Reading the interface of a minibinder against a DUF424 domain-containing protein

The starting design is a 93-residue minibinder that rests two helices against its target, a DUF424 domain-containing protein, mostly on strands and partly on neighboring loops and helices.

Target sequence: MFWCKIFSAKGQVVVAICDKNLLGKKIGKNPTIVIRKDFYGGELIDDNKALEMMKRSNICNLMGKNIVNIAIQKKFITKENIIFIDEIPHAQFIK

Starting binder sequence: SLNKELEKILKNRIKLLKFIKKILKDLRDSPEPLNDDDYALASAILPAGLEGKWYVAYANKKLKKKSKEVKKLQKEILKEIKEIEKVFEEVMQ

Computed backbone of the complex, before any changes:
């Protein structure tokens, strides 16, 4: 299960998805970041819906091991899209 | 090499920053008044653009010695972030 929020305007679709357990957490040092509710905290979705949202997106922002693994499996990203913050993978892609 | 891998990561991030900047410029230059969805999009993609600083920090942590290309790409990220912040201010006025 994942938190997903969609922002749509002027023909652009931005999708933000994070693993369910990460919402609101602070991670990293120099800088410390917050996994923000106002960016990720929309609707709770399953794997199939997450895949649908990735397909619809022009920009897709992904936070967490489980959602990043799905994006790898479905070939939306490769290692060149992924960084790690406190062992948590983060990726973004443009379509 | 690790430097070459990070060059690719940073280059991909720069493409995203330029795309974010384009979205913001299109909103700024819109012939029509902006609606709530437009402002929500601008407000959402600004923090996503600022995440570029995470990529700069990530490269610093992973590399004991940064190549000239990595240093150049880090500077470009920071430059793009400053431009994004400026355009965002113009959108929100």
């Amino acid at each position: 299960m994942f938190w997903c929020k969609i922002f749509s305007a002027k023909g652009q679709v931005v999708v933000a998805i994070c693993d369910k357990n990460l919402l609101g957490k602070k991670i990293g040092k120099n800088p410390t970041i917050v996994i923000r509710k106002d960016f990720y905290g929309g609707e709770l979705i399953d794997d199939n819906k997450a895949l649908e949202m990735m397909k619809r997106s022009n920009i897709c922002n992904l936070m967490g091991k489980n959602i990043v693994n799905i994006a790898i499996q479905k070939k939306f990203i490769t290692k060149e899209n992924i960084i790690f913050i406190d062992e948590i993978p983060h990726a973004q892609f443009i379509k | 090499s690790l430097n070459k891998e990070l060059e690719k990561i940073l280059k991909n991030r720069i493409k995203l920053l330029k795309f974010i900047k384009k979205i913001l410029k299109d909103l700024r230059d819109s012939p029509e008044p902006l609606n709530d969805d437009d402002y929500a999009l601008a407000s959402a993609i600004l923090p996503a653009g600022l995440e570029g600083k995470w990529y700069v920090a990530y490269a610093n942590k992973k590399l004991k010695k940064k190549s000239k290309e990595v240093k150049k790409l880090q500077k470009e990220i920071l430059k793009e972030i400053k431009e994004i912040e400026k355009v965002f201010e113009e959108v929100m006025q």

The binder's first helix runs from target Glu80 across Gln92 and Ile94 toward Lys10, and its second runs from target Lys10 and Phe7 toward His90 and Ile83. All structures and changes in binding described here come from prediction, not measurement. Each trial makes substitutions in the parent, the best binder so far, and is compared with it.

1. What happens when I23L and W54L are made together, given that Ile23 in the first helix touches target Gln12, and Trp54 in the second lies against target Ile33, Met63, Ile85 and His90? The variant ranks far worse, and the parent stays. The calculation cannot place the variant reliably, so there are no new contacts to read, and this trial alone cannot separate the substitutions.

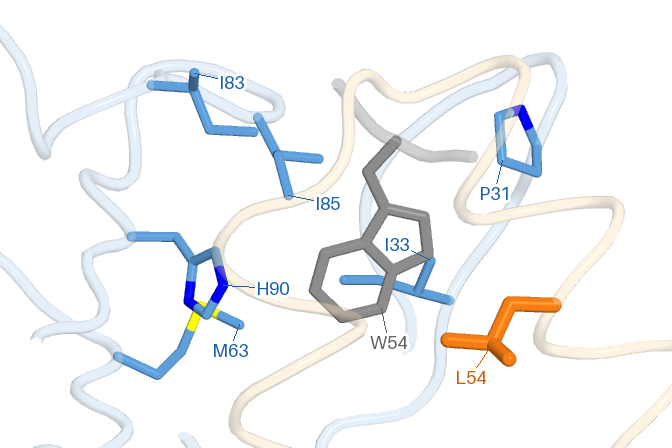
W54L is overlaid on the parent's pose, with the old side chain gray, the new one orange, and target residues, including Ile33, Met63, Ile85 and His90, blue. Only one of the repeated predictions is pictured each time, with dashes for its possible hydrogen bonds; the text follows the consensus of the predictions, so the two can differ.

2. What does W54L do alone, replacing the ring that spans target Ile33, Met63, Ile85 and His90? Predicted affinity decreases sharply, again without a dependable pose. This substitution is enough to cause a large loss, probably because leucine covers less of a mostly nonpolar patch on which this parent relies.

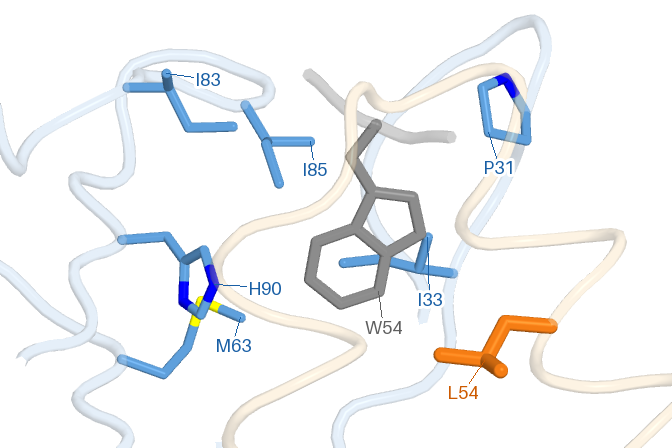
W54L is laid onto the parent's pose beside target Ile33, Met63, Ile85 and His90.

3. Phe19, in the first helix, rests on target Asn58, Ile59 and Ile94. How does F19D fare? It ranks lower. Asp19 keeps only Ile94, and binder Leu16 also loses target Ile59. A short, charged side chain is probably a poor cover for these isoleucines.

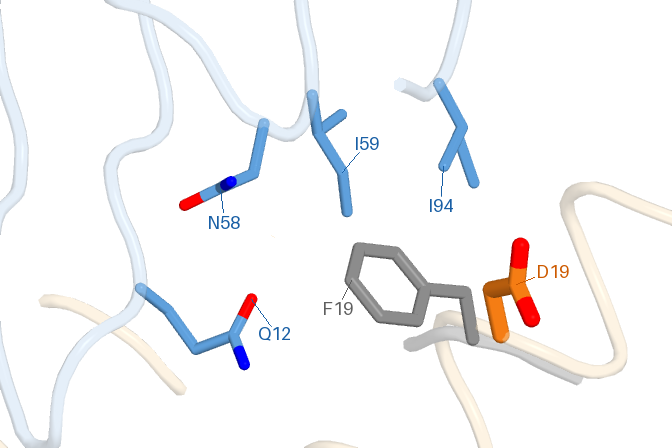
F19D is shown with target Gln12, Asn58, Ile59 and Ile94.

4. In the second helix, Leu41 contacts target Phe7, Ala9 and Val14, while Tyr55 contacts target Ile83 and His90. What follows from L41F with Y55F? The pair is strongly disfavored by the calculation. Phe41 adds target Ser8 and Gln12, Phe55 keeps only Ile83, and binder Glu51 loses its hydrogen bond to target Asn61. The ring at 41 may crowd the strands, although either substitution could be responsible.

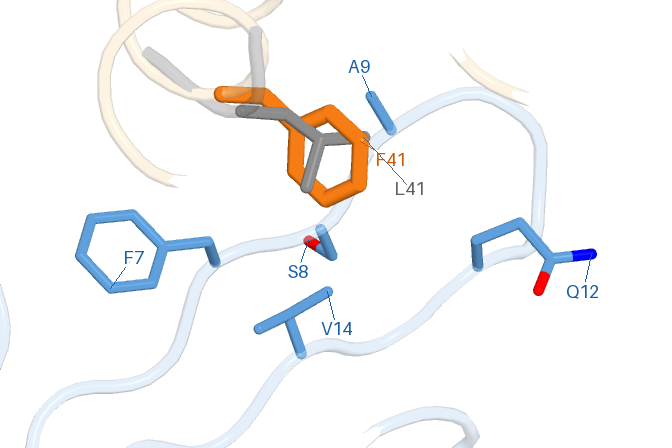
L41F is shown with target Phe7, Ser8, Ala9, Gln12 and Val14.

5. Glu51, in the second helix, hydrogen-bonds to target Asn61, His90 and Gln92, and binder Tyr55 lies on target Ile83 and His90. Where does E51Q with Y55A rank? It ranks higher and becomes the parent. Gln51 keeps those bonds, adds one to target Tyr40 and packs against His90, while Ala55 only grazes Ile83. Binder Arg13 now meets target Ile83 and bonds to the side chain and backbone of His90. A neutral amide that both donates and accepts hydrogen bonds may suit this polar cluster, and alanine may leave room for the arginine, but the effects are not separated.

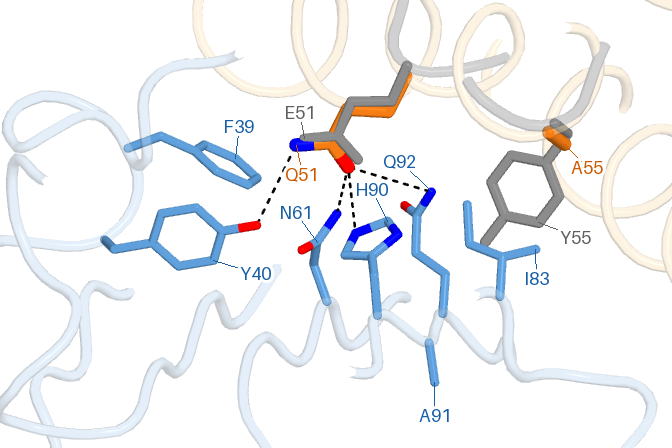
E51Q and Y55A are shown with target Tyr40, Asn61, Ile83, His90 and Gln92.

6. What is the effect of L16V, where the first-helix leucine touches target Ile59, Gln92 and Ile94? Predicted affinity increases, and the substitution is carried forward. Val16 gives up Ile59 but keeps the others. Binder Arg13 gains a hydrogen bond to the backbone of target Asn81 and packing against Gln92, and the backbone of binder Ala48 bonds to that same glutamine. The benefit may come from a subtle resettling of the helices.

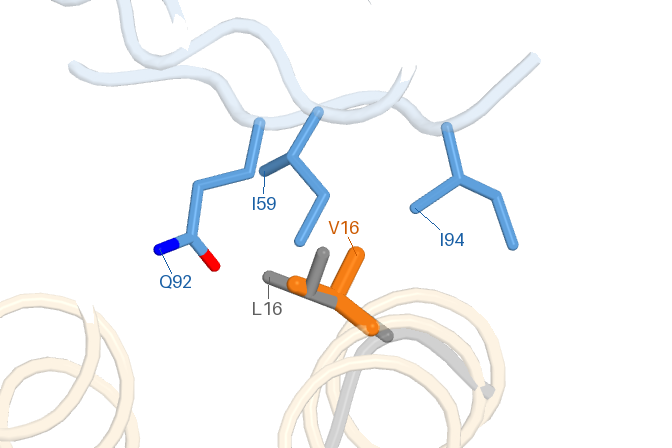
L16V is shown with target Ile59, Gln92 and Ile94.

7. In this parent, Trp54 still covers target Ile33, Met63, Ile85 and His90. How does W54L fare here? It ranks far lower, and its placement is uncertain. The polar contacts gained elsewhere apparently cannot make up for the missing ring.

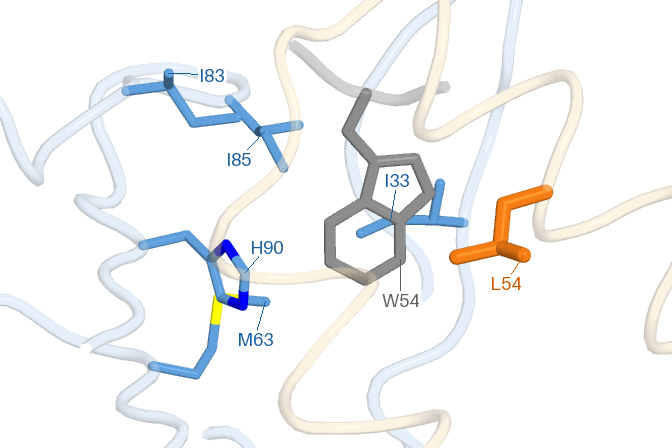
W54L is superimposed on the parent's pose near target Ile33, Met63, Ile85 and His90.

8. What about W54F, which offers the same target patch a different aromatic ring? Predicted affinity decreases greatly, and no trustworthy pose emerges. Aromatic character alone seems insufficient, suggesting that the breadth or shape of tryptophan matters to this parent.

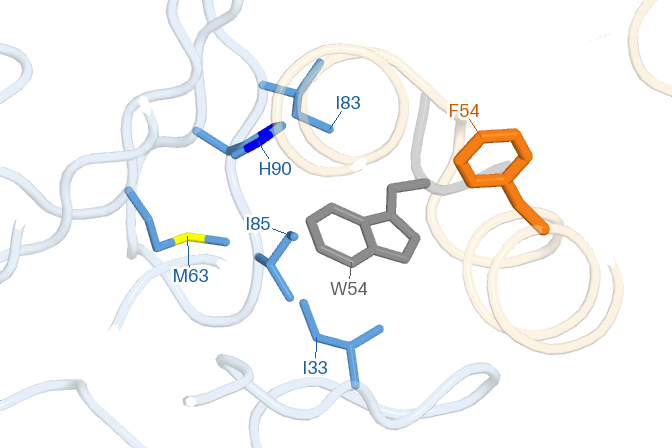
W54F is laid onto the parent's pose near target Ile33, Met63, Ile85 and His90.

9. Ile9, in the first helix, touches target Glu80; Ala48, in the second, touches target Phe39 and bonds through its backbone to Gln92. What do I9V and A48K do? They are disfavored by the calculation. Val9 retains Glu80, but Lys48 lies near the positive charge of target Arg36, and binder Gln51 loses its bonds to target Tyr40 and His90. Repulsion and a disturbed polar cluster plausibly outweigh new packing elsewhere, though A48K is not tested alone.

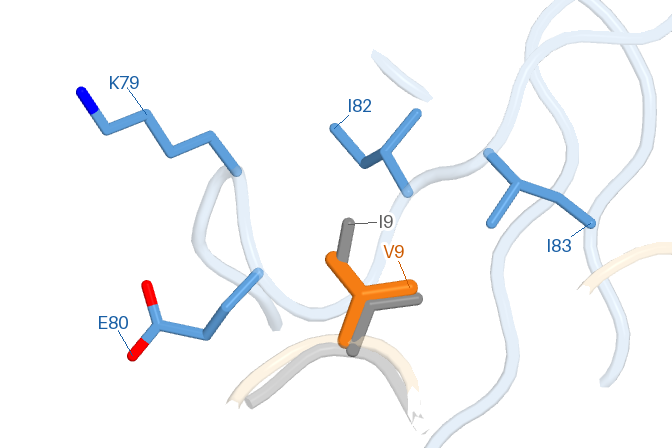
I9V is shown with target Lys79, Glu80, Ile82 and Ile83.

10. Arg13, in the first helix, bonds to target Asn81, His90 and Gln92 and leans on Ile83. What results from R13E together with W54L, at the patch around target Met63? The variant ranks worse. Glu13 hardly reaches Gln92, and binder Gln51 loses its bond to that residue. Leu54 touches target Pro31, Ile33 and Ile85, but not Met63 or His90. Both shorter side chains may contribute, and the contacts do not explain why the loss is milder than with W54L alone.

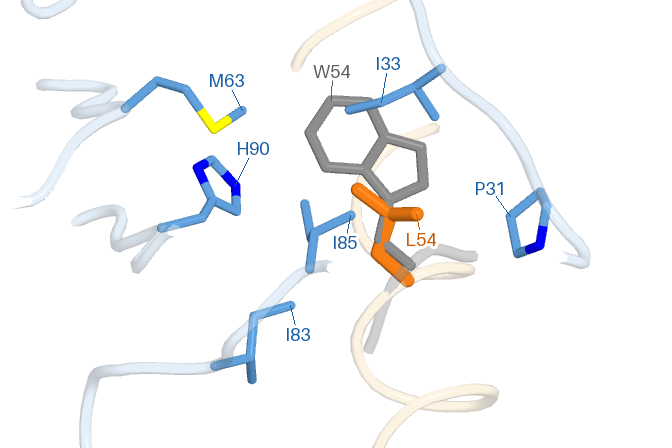
W54L is shown with target Pro31, Ile33, Met63, Ile85 and His90.

11. In the second helix, Ile45 sits on target Val14 and Pro47 only brushes target Arg36. How do I45L and P47E change the prediction? The pair is favored by the calculation and gives the new parent. Leu45 keeps Val14, while Glu47 packs against target Arg36 and Phe39 and forms a salt bridge with the arginine. Some contacts lapse, including the bond from binder Gln51 to target Asn61. Charge pairing and removing a proline from a helix are likely reasons for the gain, although I45L may share in it.

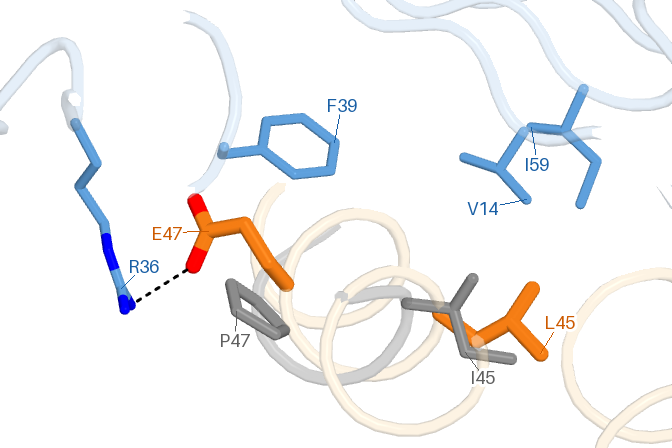
P47E and I45L are shown with target Val14, Arg36, Phe39 and Ile59.

12. What comes of F19Y and L41Q, where Phe19 covers target Asn58, Ile59 and Ile94, and Leu41 covers target Phe7, Ala9 and Val14? Predicted affinity is about unchanged, so the parent stays. Both new residues keep that packing; Tyr19 also hydrogen-bonds to target Gln12, and Gln41 to the backbone of target Phe7 and Gln12. These bonds may merely repay the cost of taking polar groups out of water.

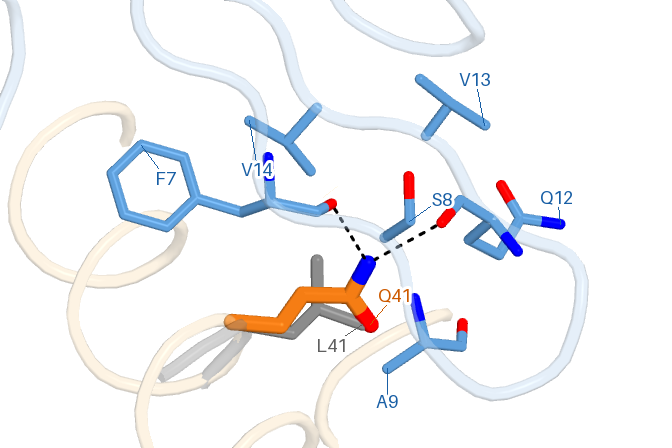
L41Q is shown with target Phe7, Ala9, Gln12 and Val14.

13. Asn12, in the first helix, bonds to the backbone of target Glu80, and Tyr58, in the second, rests on target Ile83 and Phe84. How does N12S with Y58F compare? It ranks about level and is not kept. Ser12 bonds to target Asn81 instead, and Phe58 preserves the packing, which suggests that the tyrosine hydroxyl adds little.

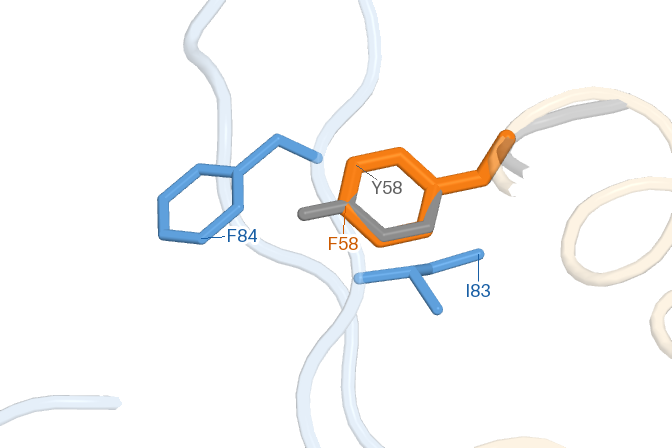
Y58F is shown with target Ile83 and Phe84.

14. Binder Val16 contacts target Gln92 and Ile94. What does V16M do? The ranking hardly moves, and valine stays. Met16 additionally reaches target Ile59 and Phe93, while binder Ile23 loses Ile59, so the changes may offset each other. Because a long side chain does about as well as valine, size alone cannot explain why leucine ranks lower.

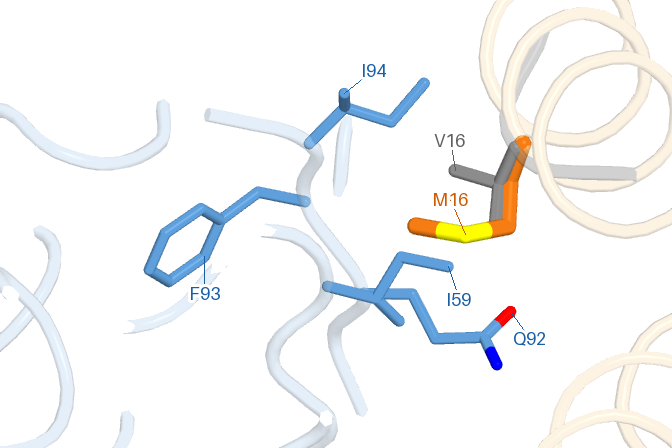
V16M is shown with target Ile59, Gln92, Phe93 and Ile94.

15. What follows from N12A and F19K, replacing the amide bonded to target Glu80 and the ring over target Asn58, Ile59 and Ile94? The calculation shows no clear preference, and neither is kept. Ala12 makes little contact, while Lys19 lies along Ile59 and Ile94 and bonds to the backbone of target Lys95. Binder Tyr58 also trades target Ile83 and Phe84 for Gly28 and Lys29. Lysine's long hydrocarbon stem may supply cover that aspartate cannot.

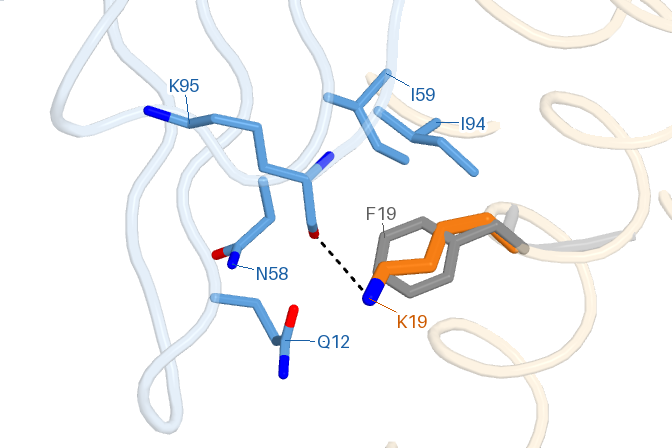
F19K is shown with target Asn58, Ile59, Ile94 and Lys95.

16. Ala40, in the second helix, just grazes target Phe7, while binder Tyr58 lies against target Ile83 and Phe84. Where does A40E with Y58I rank? It ranks alongside the parent, which stays. Glu40 remains marginal, and Ile58 only skims target Ile83, Phe84 and Ile85, so close packing at 58 appears dispensable here.

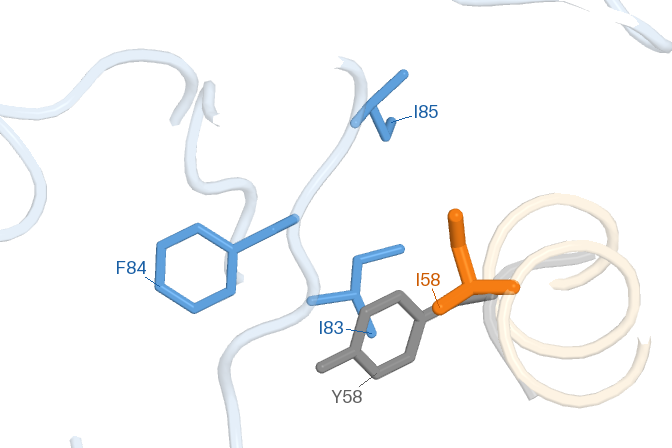
Y58I is shown with target Ile83, Phe84 and Ile85.

17. What does P33I do in the binder's loop, where proline scarcely meets target Lys10? Predicted affinity holds roughly steady, and proline is retained. The isoleucine is similarly peripheral, though binder Glu32 gains a salt bridge with Lys10. An ion pair at the rim may be too exposed to water to add much.

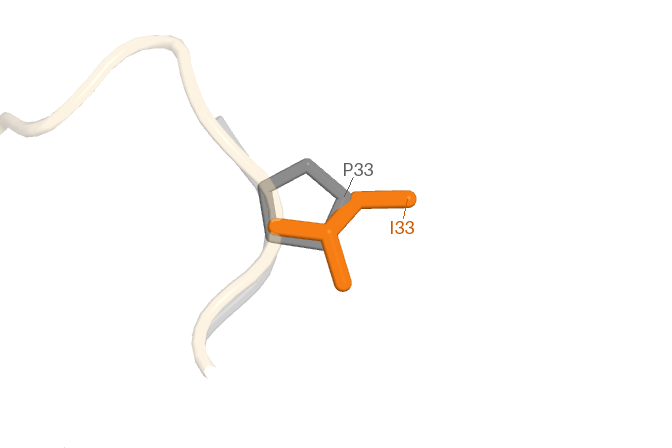
P33I is shown with no target residue close enough to be drawn.

18. How do F19K and W54L fare together, with Phe19 on target Asn58, Ile59 and Ile94, and Trp54 on target Ile33, Met63, Ile85 and His90? The variant ranks about the same and is not carried forward. Lys19 keeps Ile59 and Ile94 and bonds to the backbone of target Lys95, while Leu54 keeps only Ile33 and Ile85. These contacts do not explain why leucine is tolerated here. The parent with Leu45 and Glu47 may depend less on tryptophan, or Lys19 may compensate.

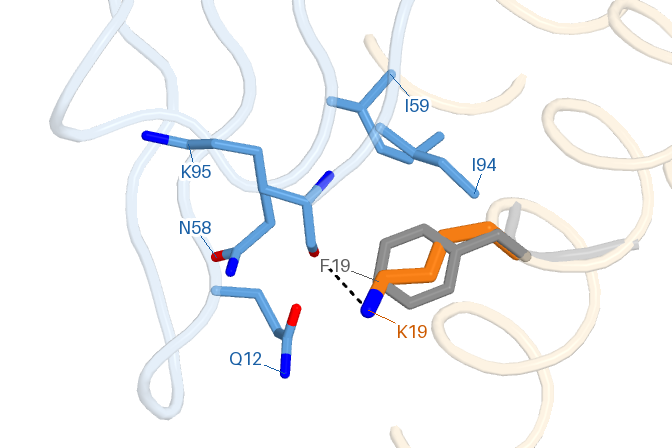
F19K is shown beside target Gln12, Ile59, Ile94 and Lys95.

19. Leu34, in the binder's loop, lightly brushes target Lys10, and the backbone of binder Ala48 bonds to target Gln92. What do L34W and A48G do? They leave predicted affinity much as it is, and the parent stays. Trp34 makes little contact and Gly48 keeps the bond, which needs no side chain. Binder Leu27, Ser30 and Pro33 gain contacts with Lys10, again suggesting that this rim offers little extra.

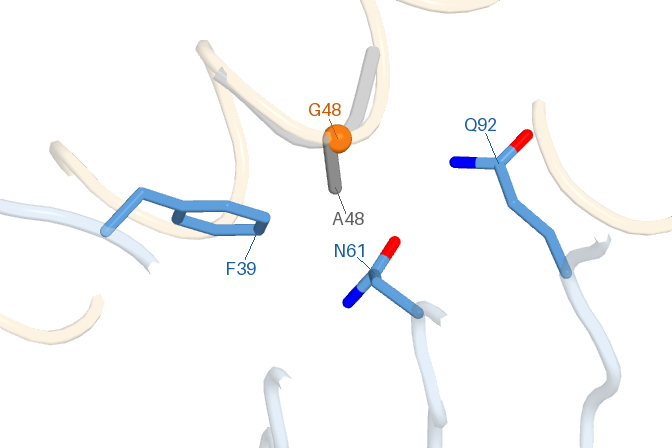
A48G is shown with target Phe39, Asn61 and Gln92.

The best design overall comes from trial 11 and carries L16V, I45L, P47E, E51Q and Y55A. It ranks far better than the start, and its interface is predicted with confidence.

Final binder sequence: SLNKELEKILKNRIKVLKFIKKILKDLRDSPEPLNDDDYALASALLEAGLQGKWAVAYANKKLKKKSKEVKKLQKEILKEIKEIEKVFEEVMQ

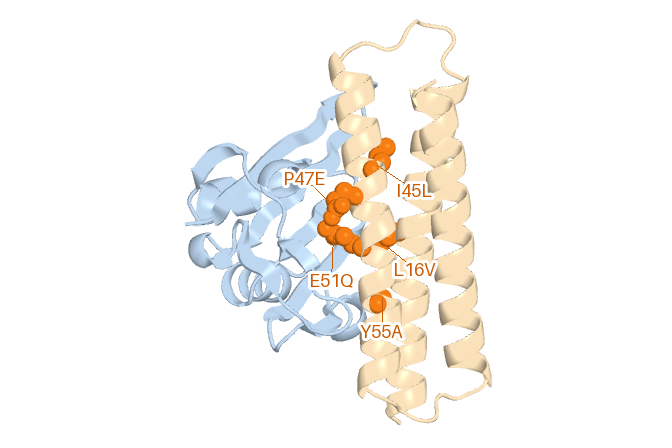
The final complex is shown with the target pale blue, the binder pale orange, and the side chains that differ from the start as orange spheres.

The predictions favor a polar center surrounded by nonpolar packing. At the center, binder Arg13 and Gln51 provide long hydrogen-bonding side chains for target His90 and Gln92, with a small residue at 55 alongside. An acid at 47 pairs with target Arg36. Each of these preferences is inferred from paired substitutions.

Around that center, tryptophan at 54 is the most dependable cover for target Ile33, Met63, Ile85 and His90, although leucine is tolerated in one combination. Position 16 favors valine or methionine, and 19 a ring or long stem over target Ile59 and Ile94. Binder Leu41, Ala44 and Leu45 cover the region of target Phe7 and Val14, with glutamine also tolerated at 41.

The predictions argue against aspartate at 19 and, in most settings, a smaller residue at 54. Less certainly, they disfavor an acid at 13, a positive charge at 48 near target Arg36, and phenylalanines at 41 and 55 together. The changes tried at binder positions 12, 33, 34, 40 and 58 bring no clear predicted gain.